Client: The target is hydroxyphenylacetyl-CoA thioesterase PaaI from Burkholderiales: MTARHPTAAAAASPAEAQATAEAVREAMSRDDAVIRLLGLEVVTIGPGSARVSMQVRADMLNGFGICHGGLIATLADAAFAYACNAYNVQTVASGFSVELLAGAHEGDRLMAVAREASRKGRLGVYDIEVDDQHGRRIALFRGHSYTMVGRPVVGGAPLNPRGG

The starting minibinder is: SNLDKLRKYESDDDLREILRRIREAGGKSTVNERIALLREFAKNLDSEILAAGLILIDRVQREARENGVTPEEQFDRIVREHDQ

This is the structural model for those sequences.
Amino acid sequence: MTARHPTAAAAASPAEAQATAEAVREAMSRDDAVIRLLGLEVVTIGPGSARVSMQVRADMLNGFGICHGGLIATLADAAFAYACNAYNVQTVASGFSVELLAGAHEGDRLMAVAREASRKGRLGVYDIEVDDQHGRRIALFRGHSYTMVGRPVVGGAPLNPRGG
Amino acid sequence: SNLDKLRKYESDDDLREILRRIREAGGKSTVNERIALLREFAKNLDSEILAAGLILIDRVQREARENGVTPEEQFDRIVREHDQ
């Protein structure tokens, strides 16, 4: 028994919440194969928010010469994943929808901006806007998330351990 | 580096003591508990320094597990490599 009783933890301050989000970004991005495959950059992260960018390469183009819609959806899904995990509790997608509104071309720099629309209990709703470097709206994405309470991202067990 | 950022506010001995306290508590600690430990030695840390601390603690604990050593031993190894 220590001679001192620790105080009950106060609600996280804005600085503490931000530090937690930044640590989550580091933990998630360290071995993220999608980041490397697509050249994604997690530009910022915060509680319930994230900004992720992608440069459109020639090998991302479909048969019409514009960026493949599935890759734009993958960019938005990455922003969604970082935003919903930013509280340091492992959180997975339960479903999403995407509306592809304009073509993106080779050389465009796309930014996906994820913002939390709702978070109640284990369930979250996130809105992701994808714009090009000129502010043209490329896509809208809505993600639904499920939080696995008690499973931290930082220092936690992998979601899919071998031999588990 | 995250070690360089932390060294402006906490000594290596302070960081090593934080790792020891986590180990004595069974090796588990929440992010909020780690923040509280960091603040025992340097109050009013901003988010950048707190994040550096959280990232360093996580790295040390992960690598210590991988290498089969205590977190303190792993921290000492990281410091030696950094200062070469």
């Amino acid at each position: 028994m220590t001679a001192r009783h620790p105080t009950a933890a106060a609600a996280a301050s804005p600085a503490e919440a931000q530090a937690t989000a930044e640590a989550v970004r580091e933990a998630m991005s360290r071995d993220d194969a999608v980041i490397r495959l697509l050249g994604l950059e997690v530009v910022t992260i915060g509680p319930g928010s994230a900004r992720v960018s992608m440069q459109v390469r020639a090998d991302m183009l479909n048969g019409f010469g514009i960026c493949h819609g599935g890759l734009i959806a993958t960019l938005a899904d990455a922003a969604f994943a970082y935003a919903c995990n930013a509280y340091n509790v492992q959180t997975v997608a339960s479903g999403f929808s995407v509306e592809l509104l304009a073509g993106a071309h080779e050389g465009d720099r796309l930014m996906a901006v994820a913002r939390e629309a709702s978070r109640k209990g284990r369930l979250g709703v996130y809105d992701i806007e994808v714009d090009d470097q000129h502010g043209r709206r490329i896509a809208l994405f809505r993600g639904h998330s499920y939080t696995m309470v008690g499973r931290p991202v930082v220092g936690g067990a992998p979601l899919n351990p071998r031999g588990g | 580096s995250n070690l360089d950022k932390l060294r402006k506010y906490e000594s290596d001995d302070d960081l090593r003591e934080i790792l020891r306290r986590i180990r004595e508590a069974g090796g588990k600690s929440t992010v909020n508990e780690r923040i509280a430990l960091l603040r025992e030695f340097a109050k009013n840390l901003d988010s950048e320094i707190l994040a550096a601390g959280l990232i360093l603690i996580d790295r040390v604990q992960r690598e210590a597990r991988e290498n089969g050593v205590t977190p303190e031993e792993q921290f000492d190894r990281i410091v030696r490599e950094h200062d070469q």

Consultant: All structures and binding outcomes here are computed, not measured.

Client: How would N32R change the binder's engagement with the target?

Consultant: It is predicted to weaken engagement, so the starting design remains the parent. The binder's Asn32, in helix 3, has no steady target contact. With the longer, positively charged arginine there, no reliable binding pose emerges, and the contacts don't explain why.

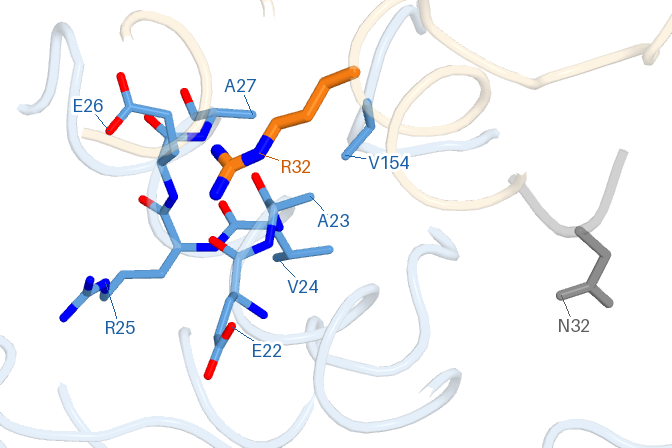
N32R on the parent's pose near target Glu22 to Ala27 and Val154, with the old side chain gray, the new one orange and target residues blue. The close-ups each come from a single predicted structure, whose polar contacts are dashed; the text counts only contacts that most of the models share.

Client: Would S47A hurt how the binder sticks?

Consultant: No, it should help, and this variant becomes the parent. In binder helix 4, Ala47 rests against target Ala15 and Gln18 just as Ser47 does, while binder Val31 gains contact with target Val154. Losing the hydroxyl may suit this close fit, and alanine also favors a helix.

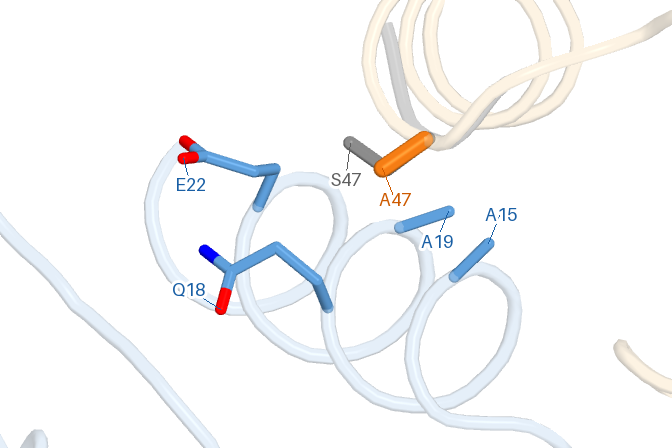
S47A beside target Ala15, Gln18, Ala19 and Glu22.

Client: Would you keep V31L+R39S+A51N or drop it?

Consultant: Drop it; predicted binding suffers badly, with no dependable pose. In the parent, Val31 touches target Thr20 and Val154, Arg39 forms a salt bridge with target Glu16, and Ala51 lies against target Ala19 and Glu22. Serine cannot keep that bridge, leucine reshapes a nonpolar contact, and asparagine may crowd a tight spot. Any of them could be responsible.

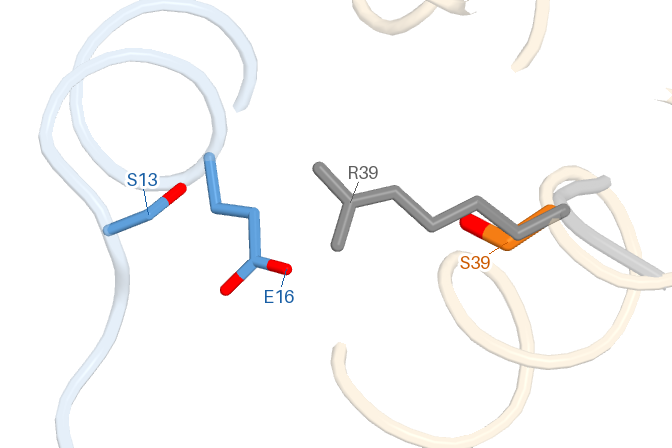
R39S on the parent's pose near target Ser13 and Glu16.

Client: Does L54H give better affinity than the parent has?

Consultant: No, predicted affinity is far poorer, and the pose becomes uncertain. Leu54, in binder helix 4, covers target Ala19 and Ala23. Their methyl groups offer a nonpolar surface with little to satisfy histidine's polar ring.

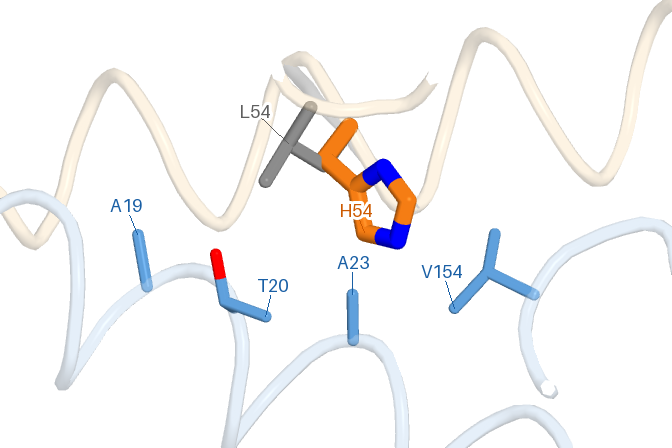
L54H on the parent's pose near target Ala19, Thr20, Ala23 and Val154.

Client: Does L54R make the binder less effective?

Consultant: Yes, much less effective in the prediction, so Leu54 stays. No convincing pose forms. Arginine would bring a charge onto those same two alanines, probably losing water without gaining a partner.

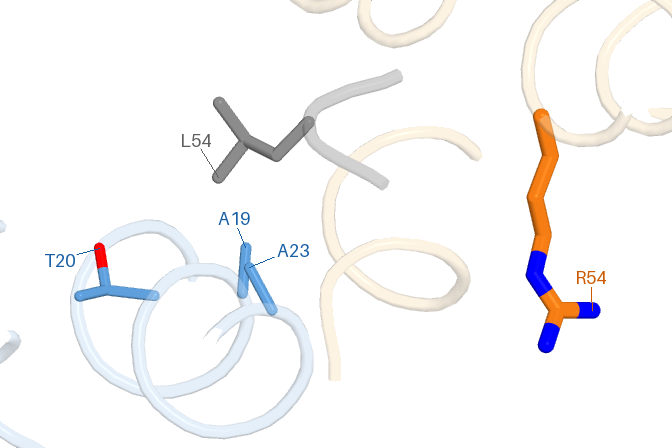
L54R on the parent's pose near target Ala19, Thr20 and Ala23.

Client: How would A47K+L54N change engagement?

Consultant: It is expected to weaken it sharply, leaving no trustworthy pose. Lysine puts a long, charged chain where Ala47 meets target Ala15 and Gln18, and asparagine replaces leucine's nonpolar cover over target Ala19 and Ala23. The second mutation fits the earlier losses at 54, but this trial cannot separate the two.

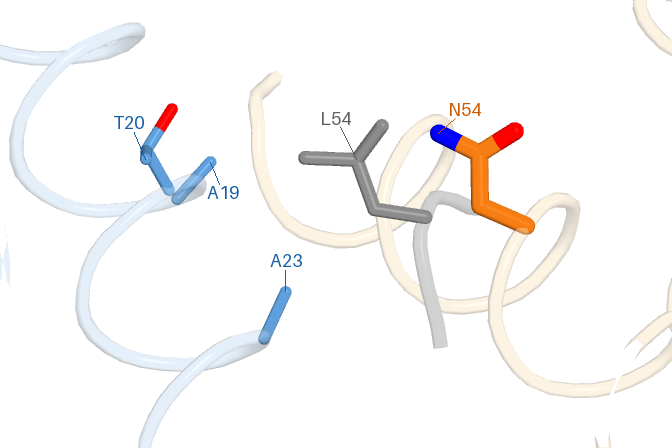
L54N on the parent's pose near target Ala19, Thr20 and Ala23.

Client: Would V31I+L50K+A51P hurt binding?

Consultant: Yes, it's predicted to hurt a great deal, and the binder finds no clear placement. Isoleucine enlarges the side chain facing target Thr20 and Val154. Lysine replaces Leu50, which leans on target Glu16, and proline replaces Ala51, over target Ala19 and Glu22. Proline lacks the backbone hydrogen a helix needs, so it is a natural suspect, though not an isolated one.

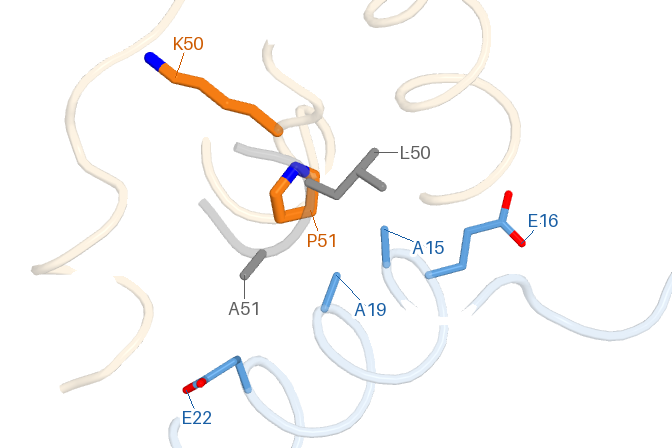
L50K and A51P on the parent's pose near target Ala15, Glu16, Ala19 and Glu22.

Client: Would you keep V31I+N32R?

Consultant: Keep it; predicted binding improves, making this the parent. Ile31 retains valine's contacts with target Thr20 and Val154 and also reaches target Asn88, plausibly through its extra carbon. Arg32 hydrogen-bonds to the backbone of target Ala10, where Asn32 has no lasting partner. N32R alone does worse in the starting design, so its effect may depend on Ile31 or Ala47, and neither new mutation can take sole credit.

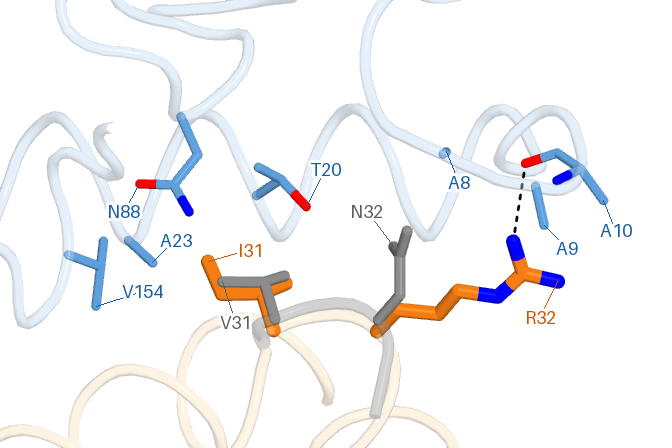
V31I and N32R with target Ala8 to Ala10, Thr20, Ala23, Asn88 and Val154.

Client: Does E40K give better affinity than the parent has?

Consultant: Yes, better predicted affinity, and it is carried forward. Neither Glu40 nor Lys40, in binder helix 3, touches the target consistently, so contacts don't account for the gain. The charge reversal might suit a target helix bearing Glu16, Glu22 and Glu26, but that is conjecture.

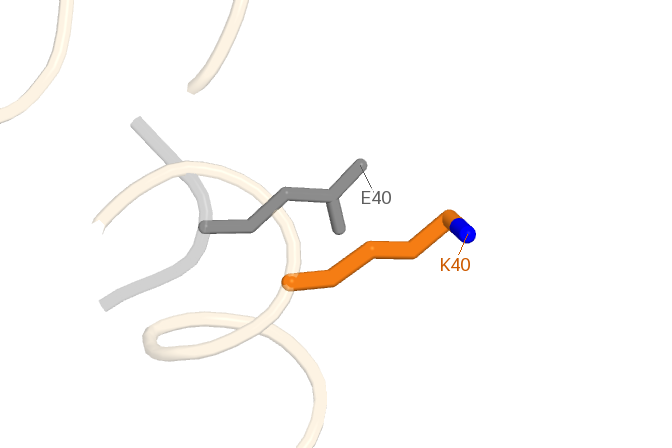
E40K, with no target residue close enough to draw.

Client: Does L54F make the binder less effective?

Consultant: Yes, it is computed to be far less effective, without a settled pose. Phenylalanine is nonpolar like leucine, but its broad, rigid ring may not fit against target Ala19 and Ala23. Taken with the other substitutions, this suggests that position 54 needs leucine's shape as well as its greasiness.

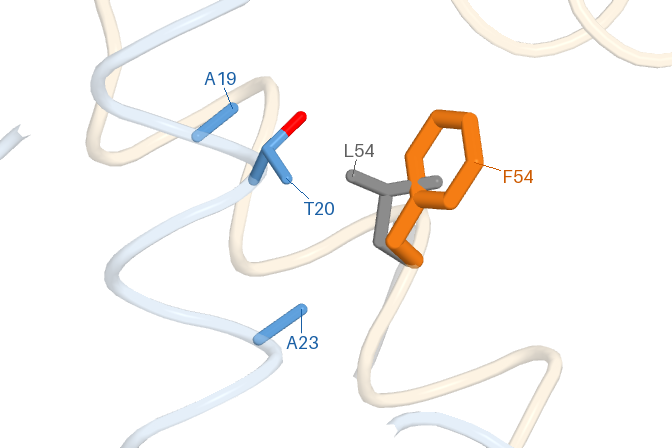
L54F on the parent's pose near target Ala19, Thr20 and Ala23.

Client: How would P71L change engagement?

Consultant: It greatly weakens predicted engagement, so Pro71 stays. This residue in binder helix 5 makes no regular target contact, yet with leucine the pose is unreliable. Proline may help start that helix and support the fold; the contacts themselves offer no explanation.

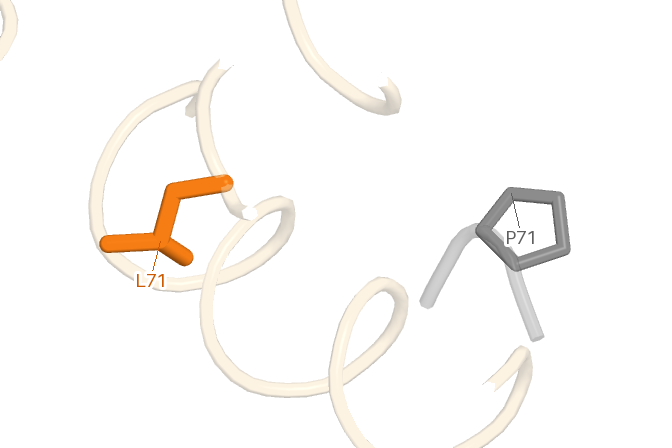
P71L on the parent's pose, with no target residue close enough to draw.

Client: Would D58E hurt how the binder sticks?

Consultant: Yes, it's predicted to hurt severely. Asp58, in binder helix 4, makes a salt bridge with target Arg30 and touches target Val154. With Glu58 the binder shifts, and the residue instead hydrogen-bonds to the backbone of target Gly70. The charge is unchanged, so aspartate's shorter reach seems to matter.

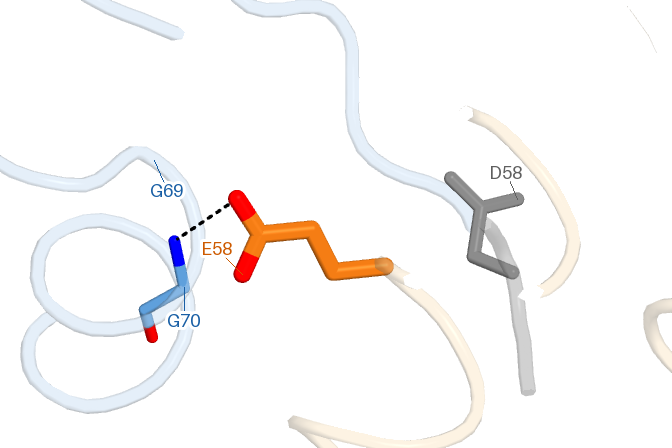
D58E near target Gly69 and Gly70, with the parent laid onto the variant's pose.

Client: Would you keep I35F+D58N+R65E or drop it?

Consultant: Drop it; modelled binding suffers heavily and no firm pose remains. Phenylalanine adds bulk where Ile35 meets target Glu16. Asparagine removes the charge Asp58 uses to pair with target Arg30, and glutamate reverses the charge of Arg65, which has no steady contact in this parent. Losing the salt bridge is a plausible cause, but the three are not separated.

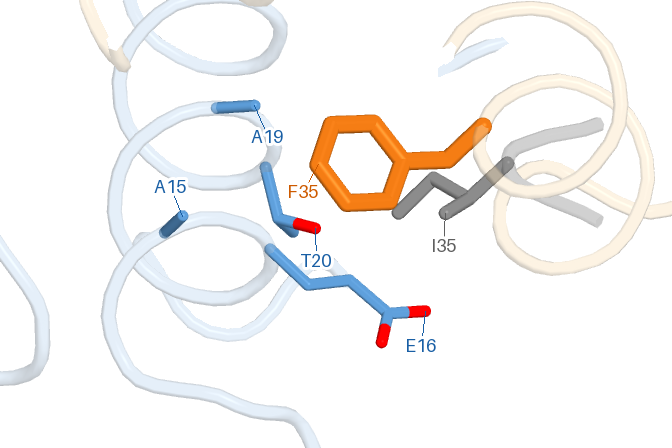
I35F near target Ala15, Glu16, Ala19 and Thr20.

Client: Does A51E give better affinity than the parent has?

Consultant: No, expected affinity is far poorer, with no credible pose. Ala51 sits close against target Ala19 and Glu22, so glutamate would probably crowd the helices and set like charges together. The losing variants with asparagine or proline here are also consistent with a preference for alanine.

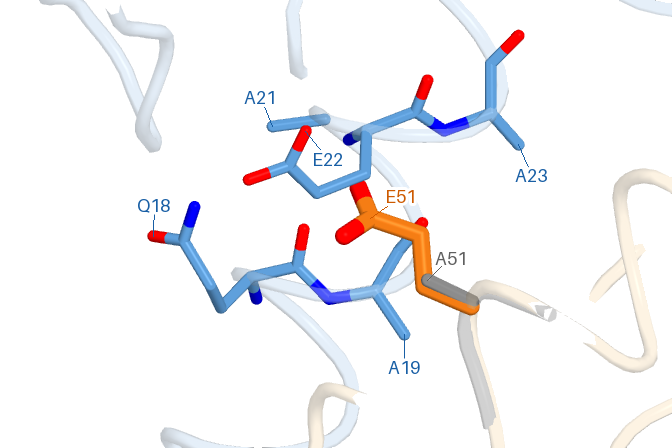
A51E on the parent's pose near target Gln18, Ala19, Ala21, Glu22 and Ala23.

Client: Does E10F+S29T+I35F make the binder less effective?

Consultant: No, it is predicted to be more effective and becomes the parent. Phe35, in helix 3, keeps isoleucine's contact with target Glu16 and extends to target Ala19. In the binder's loops, Thr29 just grazes target Gly155, where serine has no steady contact, and position 10 has none before or after. Meanwhile, binder Ile31 loses touch with target Thr20. The ring's wider coverage could explain the gain, but all we can conclude is that Phe35 is compatible with better predicted binding.

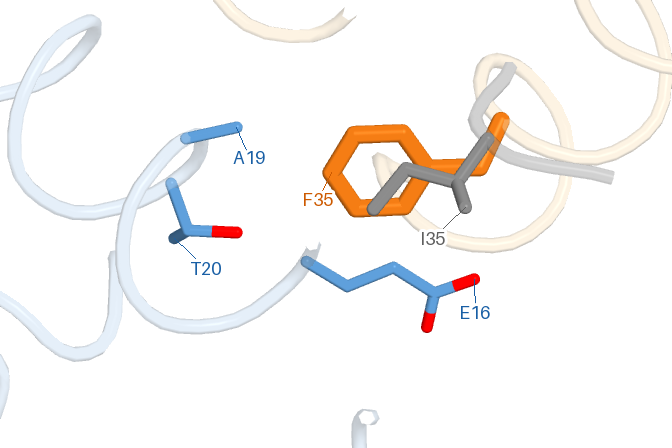
I35F beside target Glu16, Ala19 and Thr20.

Client: How would A47L+R62G change engagement?

Consultant: It is predicted to weaken it greatly, leaving the pose unresolved. Leucine may be too bulky where Ala47 meets target Ala15 and Gln18. Glycine removes the like-charge encounter between binder Arg62 and target Arg30, but it also removes their packing and may loosen helix 4. Either mutation could do the damage.

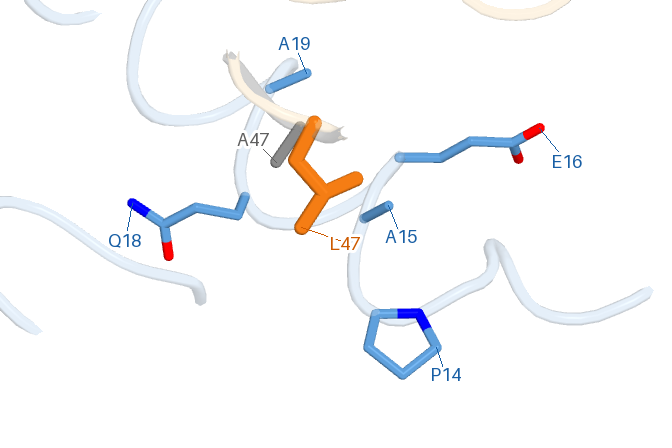
A47L on the parent's pose near target Pro14, Ala15, Glu16, Gln18 and Ala19.

Client: Which design comes out best overall?

Consultant: The one carrying E10F+S29T+V31I+N32R+I35F+E40K+S47A. Its predicted binding is far better than the starting design's, and its interface is modelled with confidence: SNLDKLRKYFSDDDLREILRRIREAGGKTTIRERFALLRKFAKNLDAEILAAGLILIDRVQREARENGVTPEEQFDRIVREHDQ

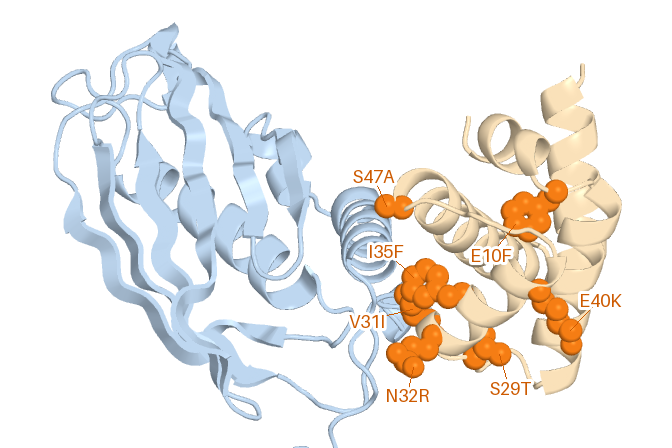
The final complex, with the target pale blue, the binder pale orange and side chains that differ from the start as orange spheres.

Client: What does this target want from a binder?

Consultant: The predictions favor a close, largely nonpolar fit along the target's alanine-rich helix. On binder helix 4, that means small Ala47 against Ala15 and Gln18, small Ala51 against Ala19 and Glu22, and Leu54 over Ala19 and Ala23. Binder Leu50 adds contact with target Ala15, and Ile55 with target Ala23 and Glu26. Helix 3 accommodates larger nonpolar groups, with Ile31 against target Asn88 and Val154, and Phe35 against target Glu16 and Ala19.

Salt bridges flank this patch: binder Arg39 with target Glu16, and binder Asp58 with target Arg30. Binder Arg62 also lies against Arg30 despite their like charges, and binder Arg65 meets target Pro158. Away from the interface, the predictions favor Lys40 and keeping Pro71.

They argue against polar, charged or aromatic replacements for Leu54, glutamate at 51 and lengthening Asp58. Bulk at 47, proline within helix 4 and removing either salt bridge also look unfavorable, though that evidence comes only from combined mutations.